Designing a minibinder against a plant armadillo repeat protein

The target, an armadillo repeat-containing domain-containing protein from Mesangiospermae (possibly one domain of it): MKMWSCTDPAVGALRNLVGAVSPDSLVSLGVLPRLVHVLREGSVGAQQAAAAAIYRISSSSDMKRQVGEHGCMPLLVRLLEAKSYGAREVAAQAVASLMSCPPNARDVKKDEKSVPNLVQLLEPSPQNTAKKYAISCLLSLSANKRCKKLMISHGAIGYLKKLSEMDVTGAKRLLEKLERGKLRNLFSRK

The starting binder, 66 residues long: MSRRDRELVRDARAAVRAKVLADPSLSPREKREELEYYNVIINILAEMLEERDRRRGGGRDRDRDR

Here is the predicted structure of the unmutated complex.
């Protein structure tokens, strides 16, 4: 939501509608299952909107946990495959934020699509605005050996070298983690 | 849905649409994305109002919810 003034007619109209549904924070809990349905069943534009809303309501640790308990993490991981740059960006942003909750990070880690989808978001095009969120997610996953091997096998190192030359935040740090792990793997293949 | 609730939903849609379309800081793509965002939210809130109406009496009187 943009920073609209409290006297703006649009803010007033939205506040009145929300108040009619529920006068307290329970509105977010009622809205969440319906957002999940849209994320699962909607058009790509609707899925993008639902992911944005999930990100905005998941500001607390409790809400992040509830988002994960509703099965959102695999749905957001699949949205990373969208052709729309906007949908990819919002999905990556939501995943990066929600992964600060350990059960959600576990869900992302165990999902076999997570690493391939996130590595594809390292593509260095200016139109790809998801890069910083993908790097954040991959940094979190880089503590896991299986995830590091998958990042390397899906070509993350080549992308990260380019992103490091472009001074993209976190790219150099992630590259160093993968190259350290790659060296370790070569020694362990004996 | 009650007449009051229908007016709330209609007013929210109109006010948000006017605000987003008039915003010079948004590109045409950003305007479409913002409108879709609020469309999803408002549709969900409207659905919740209808659900509350069915549960509270099966009627269309929503004045009790204010």
């Amino acid at each position: 939501m943009k920073m609209w003034s409290c006297t703006d007619p649009a803010v007033g109209a939205l506040r009145n509608l929300v108040g009619a549904v529920s006068p307290d924070s329970l509105v977010s809990l009622g809205v969440l299952p319906r957002l999940v349905h849209v994320l699962r069943e909607g058009s790509v534009g609707a899925q993008q909107a639902a992911a944005a809303a999930i990100y905005r309501i998941s500001s607390s640790s409790d809400m992040k946990r509830q988002v994960g308990e509703h099965g959102c993490m695999p749905l957001l991981v699949r949205l990373l495959e969208a052709k729309s740059y906007g949908a990819r960006e919002v999905a990556a942003q939501a995943v990066a934020s929600l992964m600060s909750c350990p059960p959600n990070a576990r869900d992302v880690k165990k999902d076999e699509k997570s690493v391939p989808n996130l590595v594809q978001l390292l593509e260095p095009s200016p139109q790809n605005t998801a890069k910083k969120y993908a790097i954040s997610c991959l940094l979190s996953l880089s503590a896991n050996k299986r995830c590091k091997k998958l990042m390397i096998s899906h070509g993350a190192i080549g992308y990260l070298k380019k992103l490091s030359e472009m001074d993209v935040t976190g790219a150099k740090r992630l590259l160093e983690k993968l190259e350290r792990g790659k060296l370790r793997n070569l020694f362990s293949r004996k | 849905m009650s007449r009051r609730d229908r007016e709330l939903v209609r007013d929210a849609r109109a006010a948000v649409r006017a605000k987003v379309l008039a915003d010079p800081s948004l590109s045409p793509r950003e305007k479409r994305e913002e409108l879709e965002y609020y469309n999803v939210i408002i549709n969900i809130l409207a659905e919740m109002l209808e659900e509350r109406d069915r549960r509270r009496g099966g009627g269309r009187d929503r004045d009790r919810d204010r």

The site is a largely helical, nonpolar surface with charged residues at its edges. The binder's first helix lies against target A10, A13, L14 and N16, while its second covers target L17, V21, V31, L35 and A49. Salt bridges join binder K19 to target D8 and binder E47 to target R34. All structures and binding outcomes here are computational estimates, and none has been measured.

1. Does E33L/Y37F weaken or strengthen the binder's association with the target? Prediction: it weakens it greatly. In the starting design, E33 and Y37 on the binder's second helix hydrogen-bond to target Q48 and R56 respectively, and the tyrosine also lies against target A49, A52 and A53. Leucine and phenylalanine cannot make those bonds, which may explain the loss, but the variant has no reliable modelled position to inspect. The starting design stays.

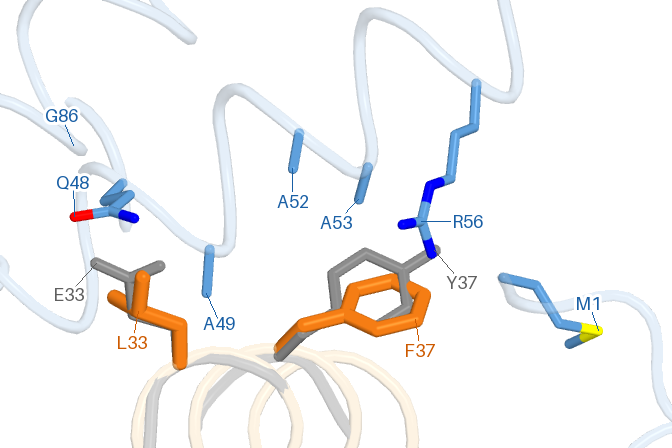
E33L/Y37F near target Q48, A49 and R56, with old side chains in gray, new ones in orange and target residues in blue. Throughout, dashed lines are the polar contacts of just the one model drawn; a bond that most other predictions lack is treated as absent in the text.

2. Is I44D/L45V bad news for binding? Prediction: yes, binding suffers badly. Midway along the second helix, binder I44 rests on target V31, R34 and L35, and binder L45 on target L17 and V21. The variant cannot be placed with confidence. Burying aspartate's charge is probably costly, and valine has less reach than leucine, but either could be responsible. We keep neither.

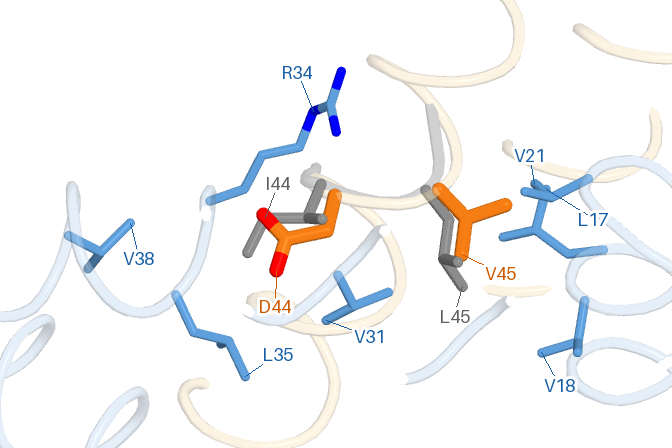
I44D/L45V beside target L17, V21, V31, R34 and L35.

3. Following E51R, how does the binder compare with the best design so far? Prediction: it binds far better. Late in the second helix, E51 only grazes target R34, whereas the arginine lies against target V27, plausibly using the nonpolar stem of its long side chain. The binder also shifts: its Y37 leaves target A49 and A52 for E41 and G42, its Y38 gains target G45, and its E33 loses the bond to target Q48. The gain may owe much to this new seating. E51R is carried forward.

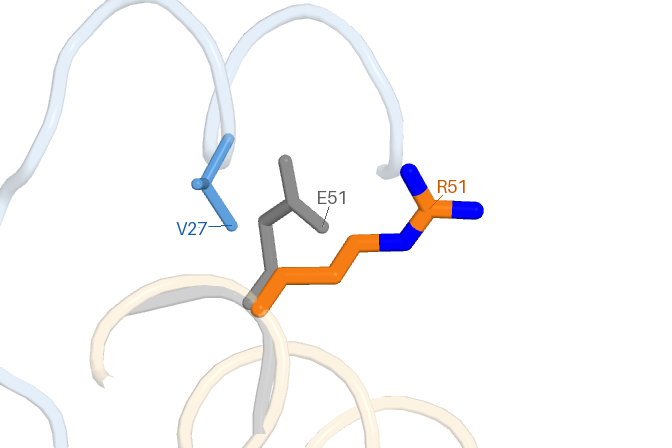
E51R beside target V27.

4. Should Y37S/L45V go into the next round? Prediction: no, it seems to undermine binding severely. Binder Y37 now hydrogen-bonds to the backbone of target E41 and touches target G42 and A46, while binder L45 meets target L17 and V18. Both replacements are smaller and may leave gaps, though no dependable model of the complex emerges to check this. Both are dropped.

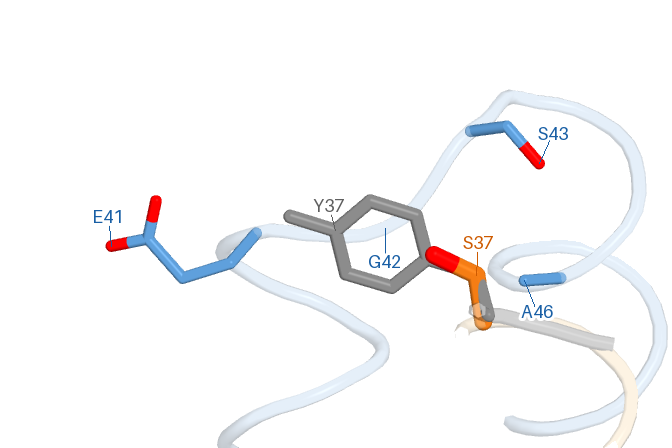
Y37S near target E41, G42, S43 and A46.

5. Does V16L/L45F loosen or tighten the association? Prediction: it loosens it greatly. The phenylalanine keeps target L17 and V18 and adds V21 and A53. On the first helix, however, position 16 trades target L14 for A10, and binder Y38 and I42 lose that leucine too. The extra bulk may prop the helices away from it, so new contacts at one position need not help the whole. The pair is set aside.

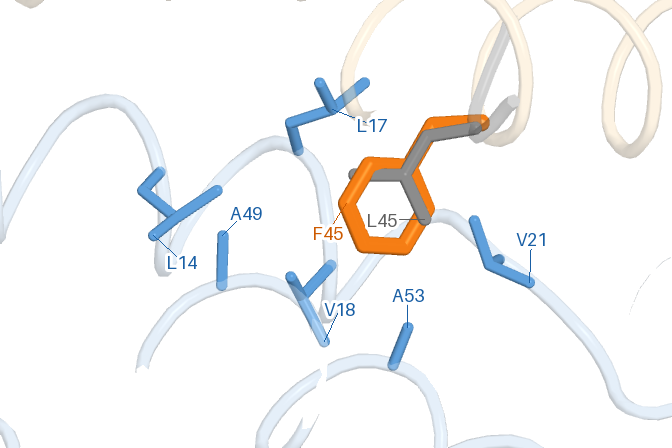
L45F among target L14, L17, V18, V21 and A53.

6. Is Y37Q/I41V bad news for binding? Prediction: no, good news, binding rises. The glutamine keeps contact with target G42 and hydrogen-bonds to the backbone of target S43 in place of E41. One helical turn along, V41 retains the isoleucine's contacts with target A49 and A50 and adds V38. Binder L8, L45 and M48 gain target L17, V21 and S28 respectively. A flexible amide at the target loop and a smaller nonpolar neighbor may let the binder settle closer. Both substitutions are kept, and their effects cannot be separated.

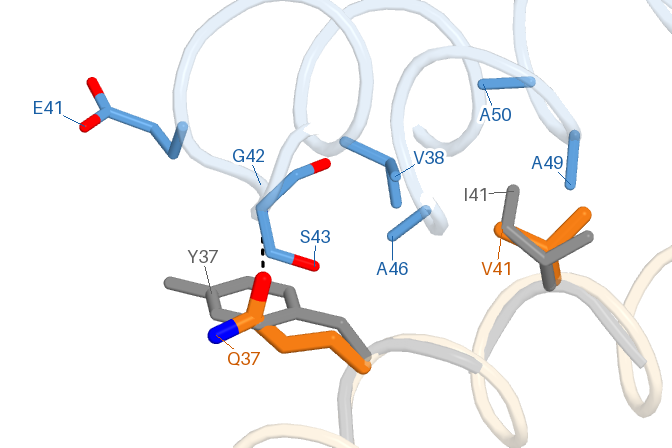
Y37Q/I41V near target V38, G42, S43, A49 and A50.

7. With E33R, how does binding compare with the best design so far? Prediction: it is comparable. Binder E33 no longer has a steady partner, and arginine merely brushes target E41, so the charge reversal probably lies too far out to matter. Binder M48 loses target I57 without evident cost. We keep the glutamate.

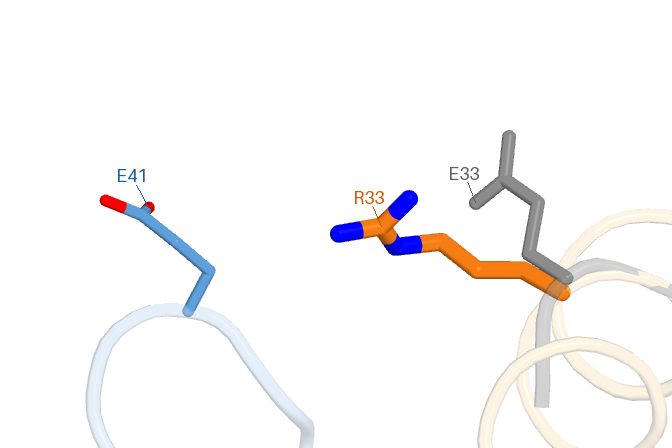
E33R near target E41.

8. Should D11I/I42F be carried forward? Prediction: no, it seems to undermine binding sharply. Position 11, on the first helix, only skims target A13 with either side chain. On the second helix, I42 touches target L14 and L17, but phenylalanine keeps only L17. Binder Y38 also loses target L14 and binder V41 loses target A50, although binder V9 gains target L17. As in round 5, added bulk may disturb the fit around target L14.

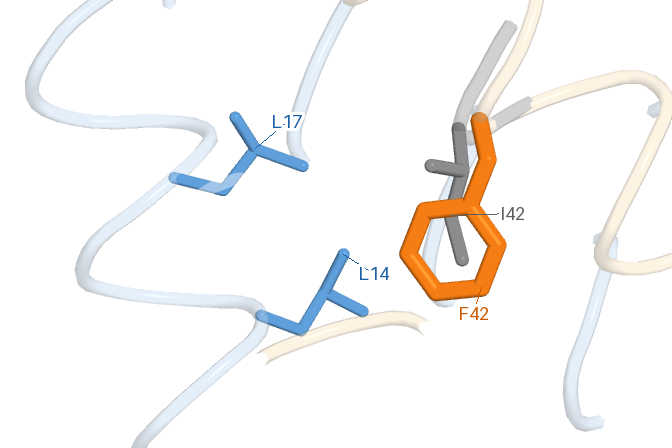
I42F beside target L14 and L17.

9. Does V9A/Q37Y weaken or strengthen the association? Prediction: it weakens it greatly. V9, on the first helix, has only a glancing contact with target L17, while binder Q37 holds the target loop at G42 and S43. No trustworthy arrangement is found for the variant. Earlier designs accommodate tyrosine here, so it may fit poorly now that binder V41 is present, or the alanine may be at fault. Neither is kept.

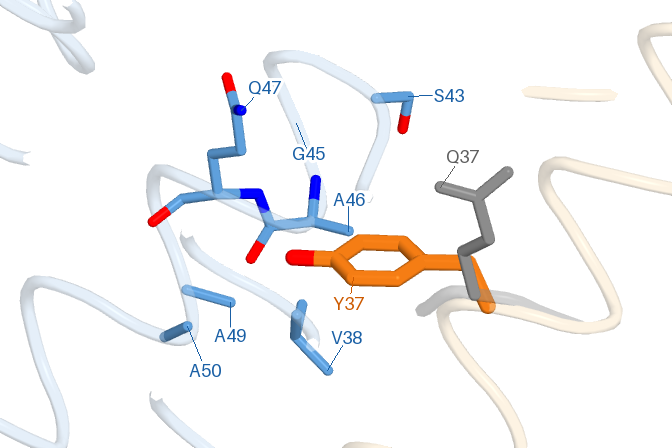
Q37Y near target V38, S43, G45 and A46.

10. Is A22G bad news for binding? Prediction: no, the news is neutral. Neither residue makes a lasting target contact from this spot at the end of the first helix. Binder L49 and R52 lose their contacts with target A20, with no clear effect on the outcome. The alanine stays.

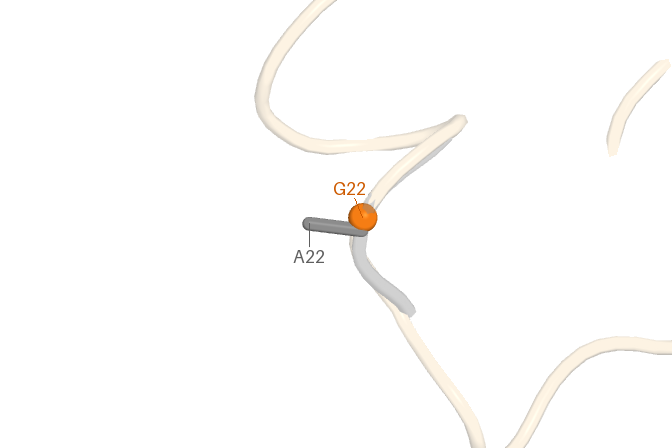
A22G, with no target residue close enough to be drawn.

11. Following D11E/E36R, how does the binder compare with the best design so far? Prediction: it binds better. Binder position 11 still just grazes target A13, and position 36, on the second helix, has no steady partner before or after. Farther along, binder R55 gains contact with target L26, but the contacts of the substituted residues do not explain the improvement. Both substitutions go forward.

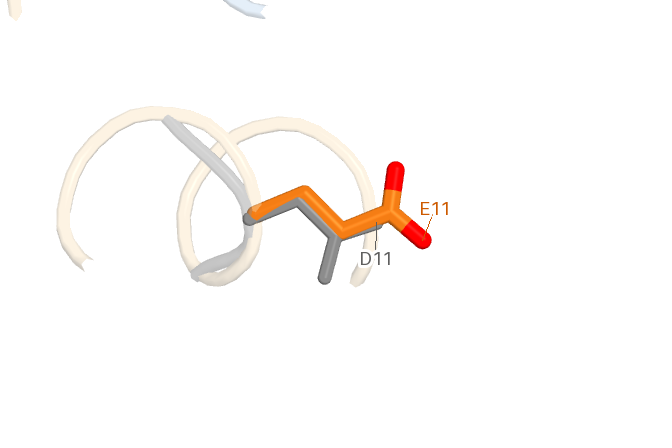
D11E, with no target residue near enough to show.

12. Should E34H/L49F go into the design? Prediction: no, it seems to damage binding heavily. Early in the second helix, histidine loses the hydrogen bond that E34 makes to target S43. The phenylalanine keeps the leucine's contacts with target A20 and V21 and adds L17, but the binder shifts, its Q37 leaving the target loop and its L45 leaving target V18. A lost polar anchor, a crowding ring or both could be the cause.

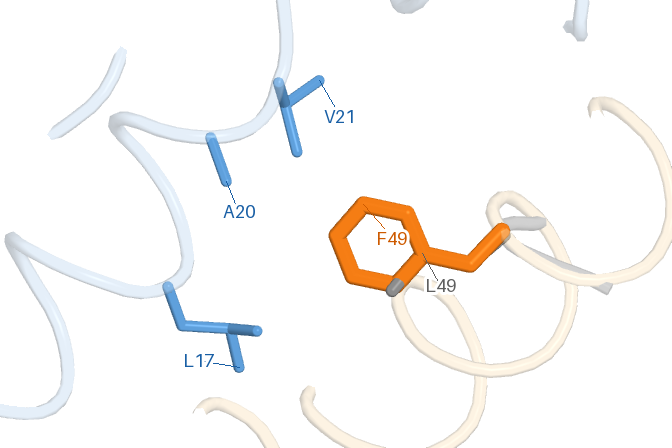
L49F beside target L17, A20 and V21.

13. Does K19Y/L49Y strengthen or weaken the association? Prediction: it weakens it greatly. K19, on the first helix, touches target A10 and forms a salt bridge with target D8 that uncharged tyrosine cannot replace. Binder L49 sits against target A20 and V21, where a ring may be too large. The variant's placement is too uncertain to confirm either idea, and the pair is dropped.

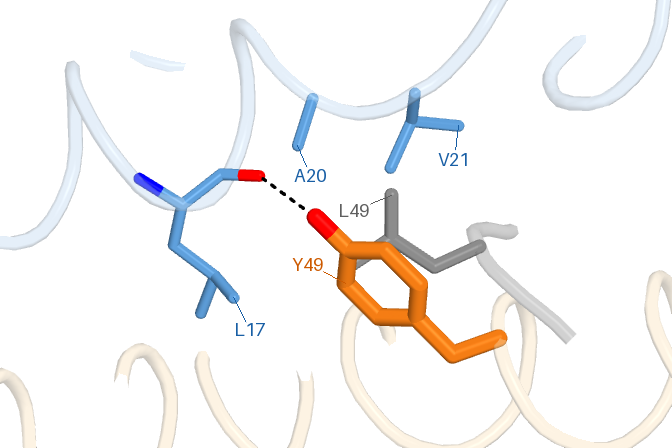
L49Y near target L17, A20 and V21.

14. Is L8K/R52Y bad news for binding? Prediction: yes, binding suffers badly. On the first helix, L8 lies on target N16 and L17, whereas lysine meets target A20. On the second, tyrosine gives up the arginine's hydrogen bond to target S22 and rests on target V21, S25 and L29. The binder moves, and although its Q37 gains target G45, its A15, V16 and E34 lose target A10, L14 and S43. The new contacts apparently fail to make up for the old, so we keep neither substitution.

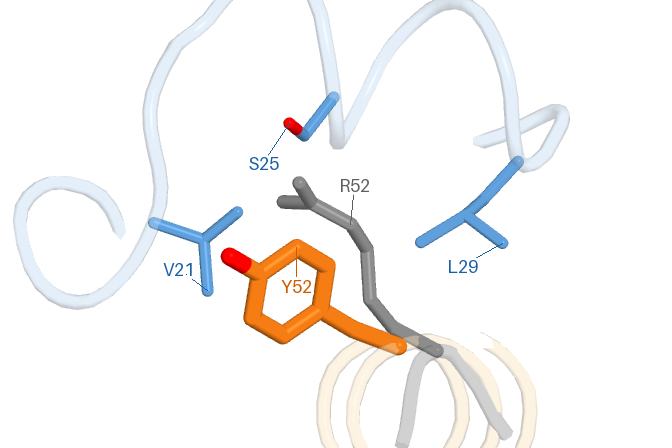
R52Y beside target V21, S25 and L29.

15. After Q37S/L49N, how does the binder compare with the best design so far? Prediction: it binds far worse. Serine preserves the bond to the backbone of target S43 but lacks glutamine's bond to that side chain and its contact with target G42. Asparagine only brushes target A20 and V21, where leucine sits snugly. Serine may be too short for the loop, and asparagine too polar for the nonpolar patch. Both are discarded.

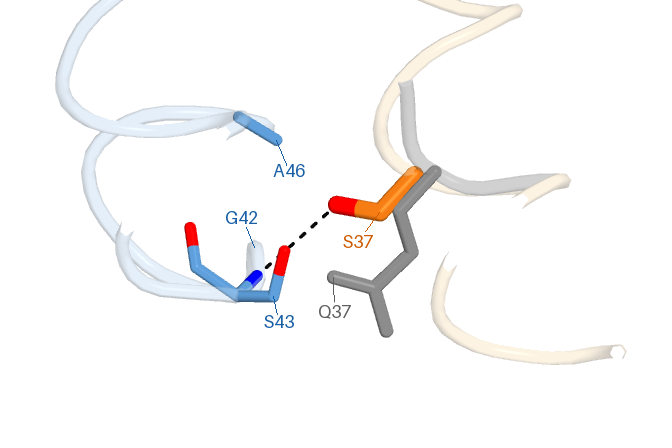
Q37S near target G42, S43 and A46.

16. Should M48E/R52K be adopted? Prediction: no, it seems to undermine binding. M48, on the second helix, nestles among target V21, V27, S28, V31 and I57, and glutamate keeps only V27 and V31. The lysine bonds to the backbone of target A20 instead of to S22, and binder R55 loses both target L26 and a salt bridge with target D24. A charge probably suits this mostly nonpolar pocket less well than methionine, though the lysine may share the blame.

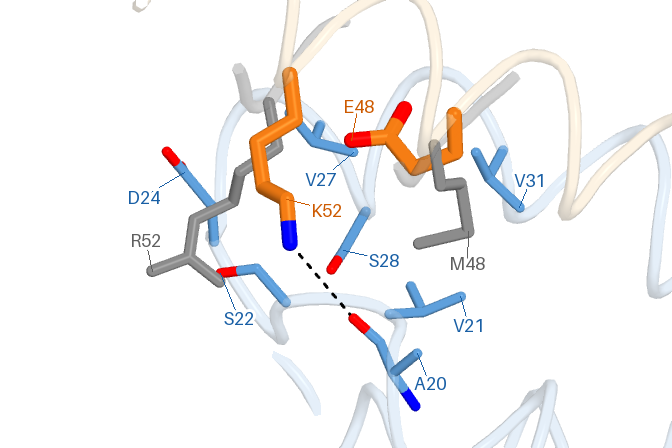
M48E/R52K near target A20, V21, S22, V27 and V31.

The best design overall comes from round 11. It carries D11E/E36R/Y37Q/I41V/E51R and is predicted to bind far better than the start, with a confidently modelled interface.

Its sequence: MSRRDRELVREARAAVRAKVLADPSLSPREKREELRQYNVVINILAEMLERRDRRRGGGRDRDRDR

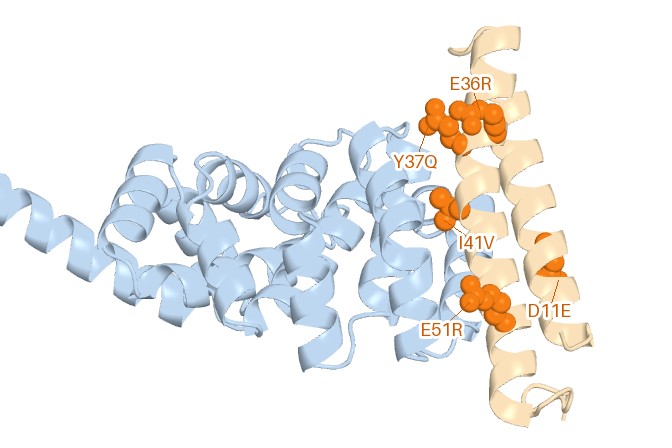
The final complex, with the target in pale blue, the binder in pale orange and the side chains that differ from the start as orange spheres.

So what does this target want from a binder? The predictions favor a nonpolar core of moderate size: binder V16, I42 and L45 over target L14, L17 and V18, binder V41 and I44 over target V38, A49 and L35, and binder M48 and L49 around target V21. Binder L8 and Y38 extend this surface.

Around the core, they favor polar side chains with reach. Binder E34 and Q37 hydrogen-bond to target S43, and binder R52 to target S22, while binder K19, E47 and R55 pair with target D8, R34 and D24. Arginine at binder position 51, against target V27, is the only substitution with a predicted gain in isolation. Binder positions 22 and 33 appear tolerant once that arginine is in place.

The predictions disfavor variants with aromatic rings at binder positions 42, 45 or 49, charged or polar residues at 8, 44, 48 or 49, valine at 45 or serine at 37. Each warning comes from paired substitutions, so the blame on any one position remains an inference.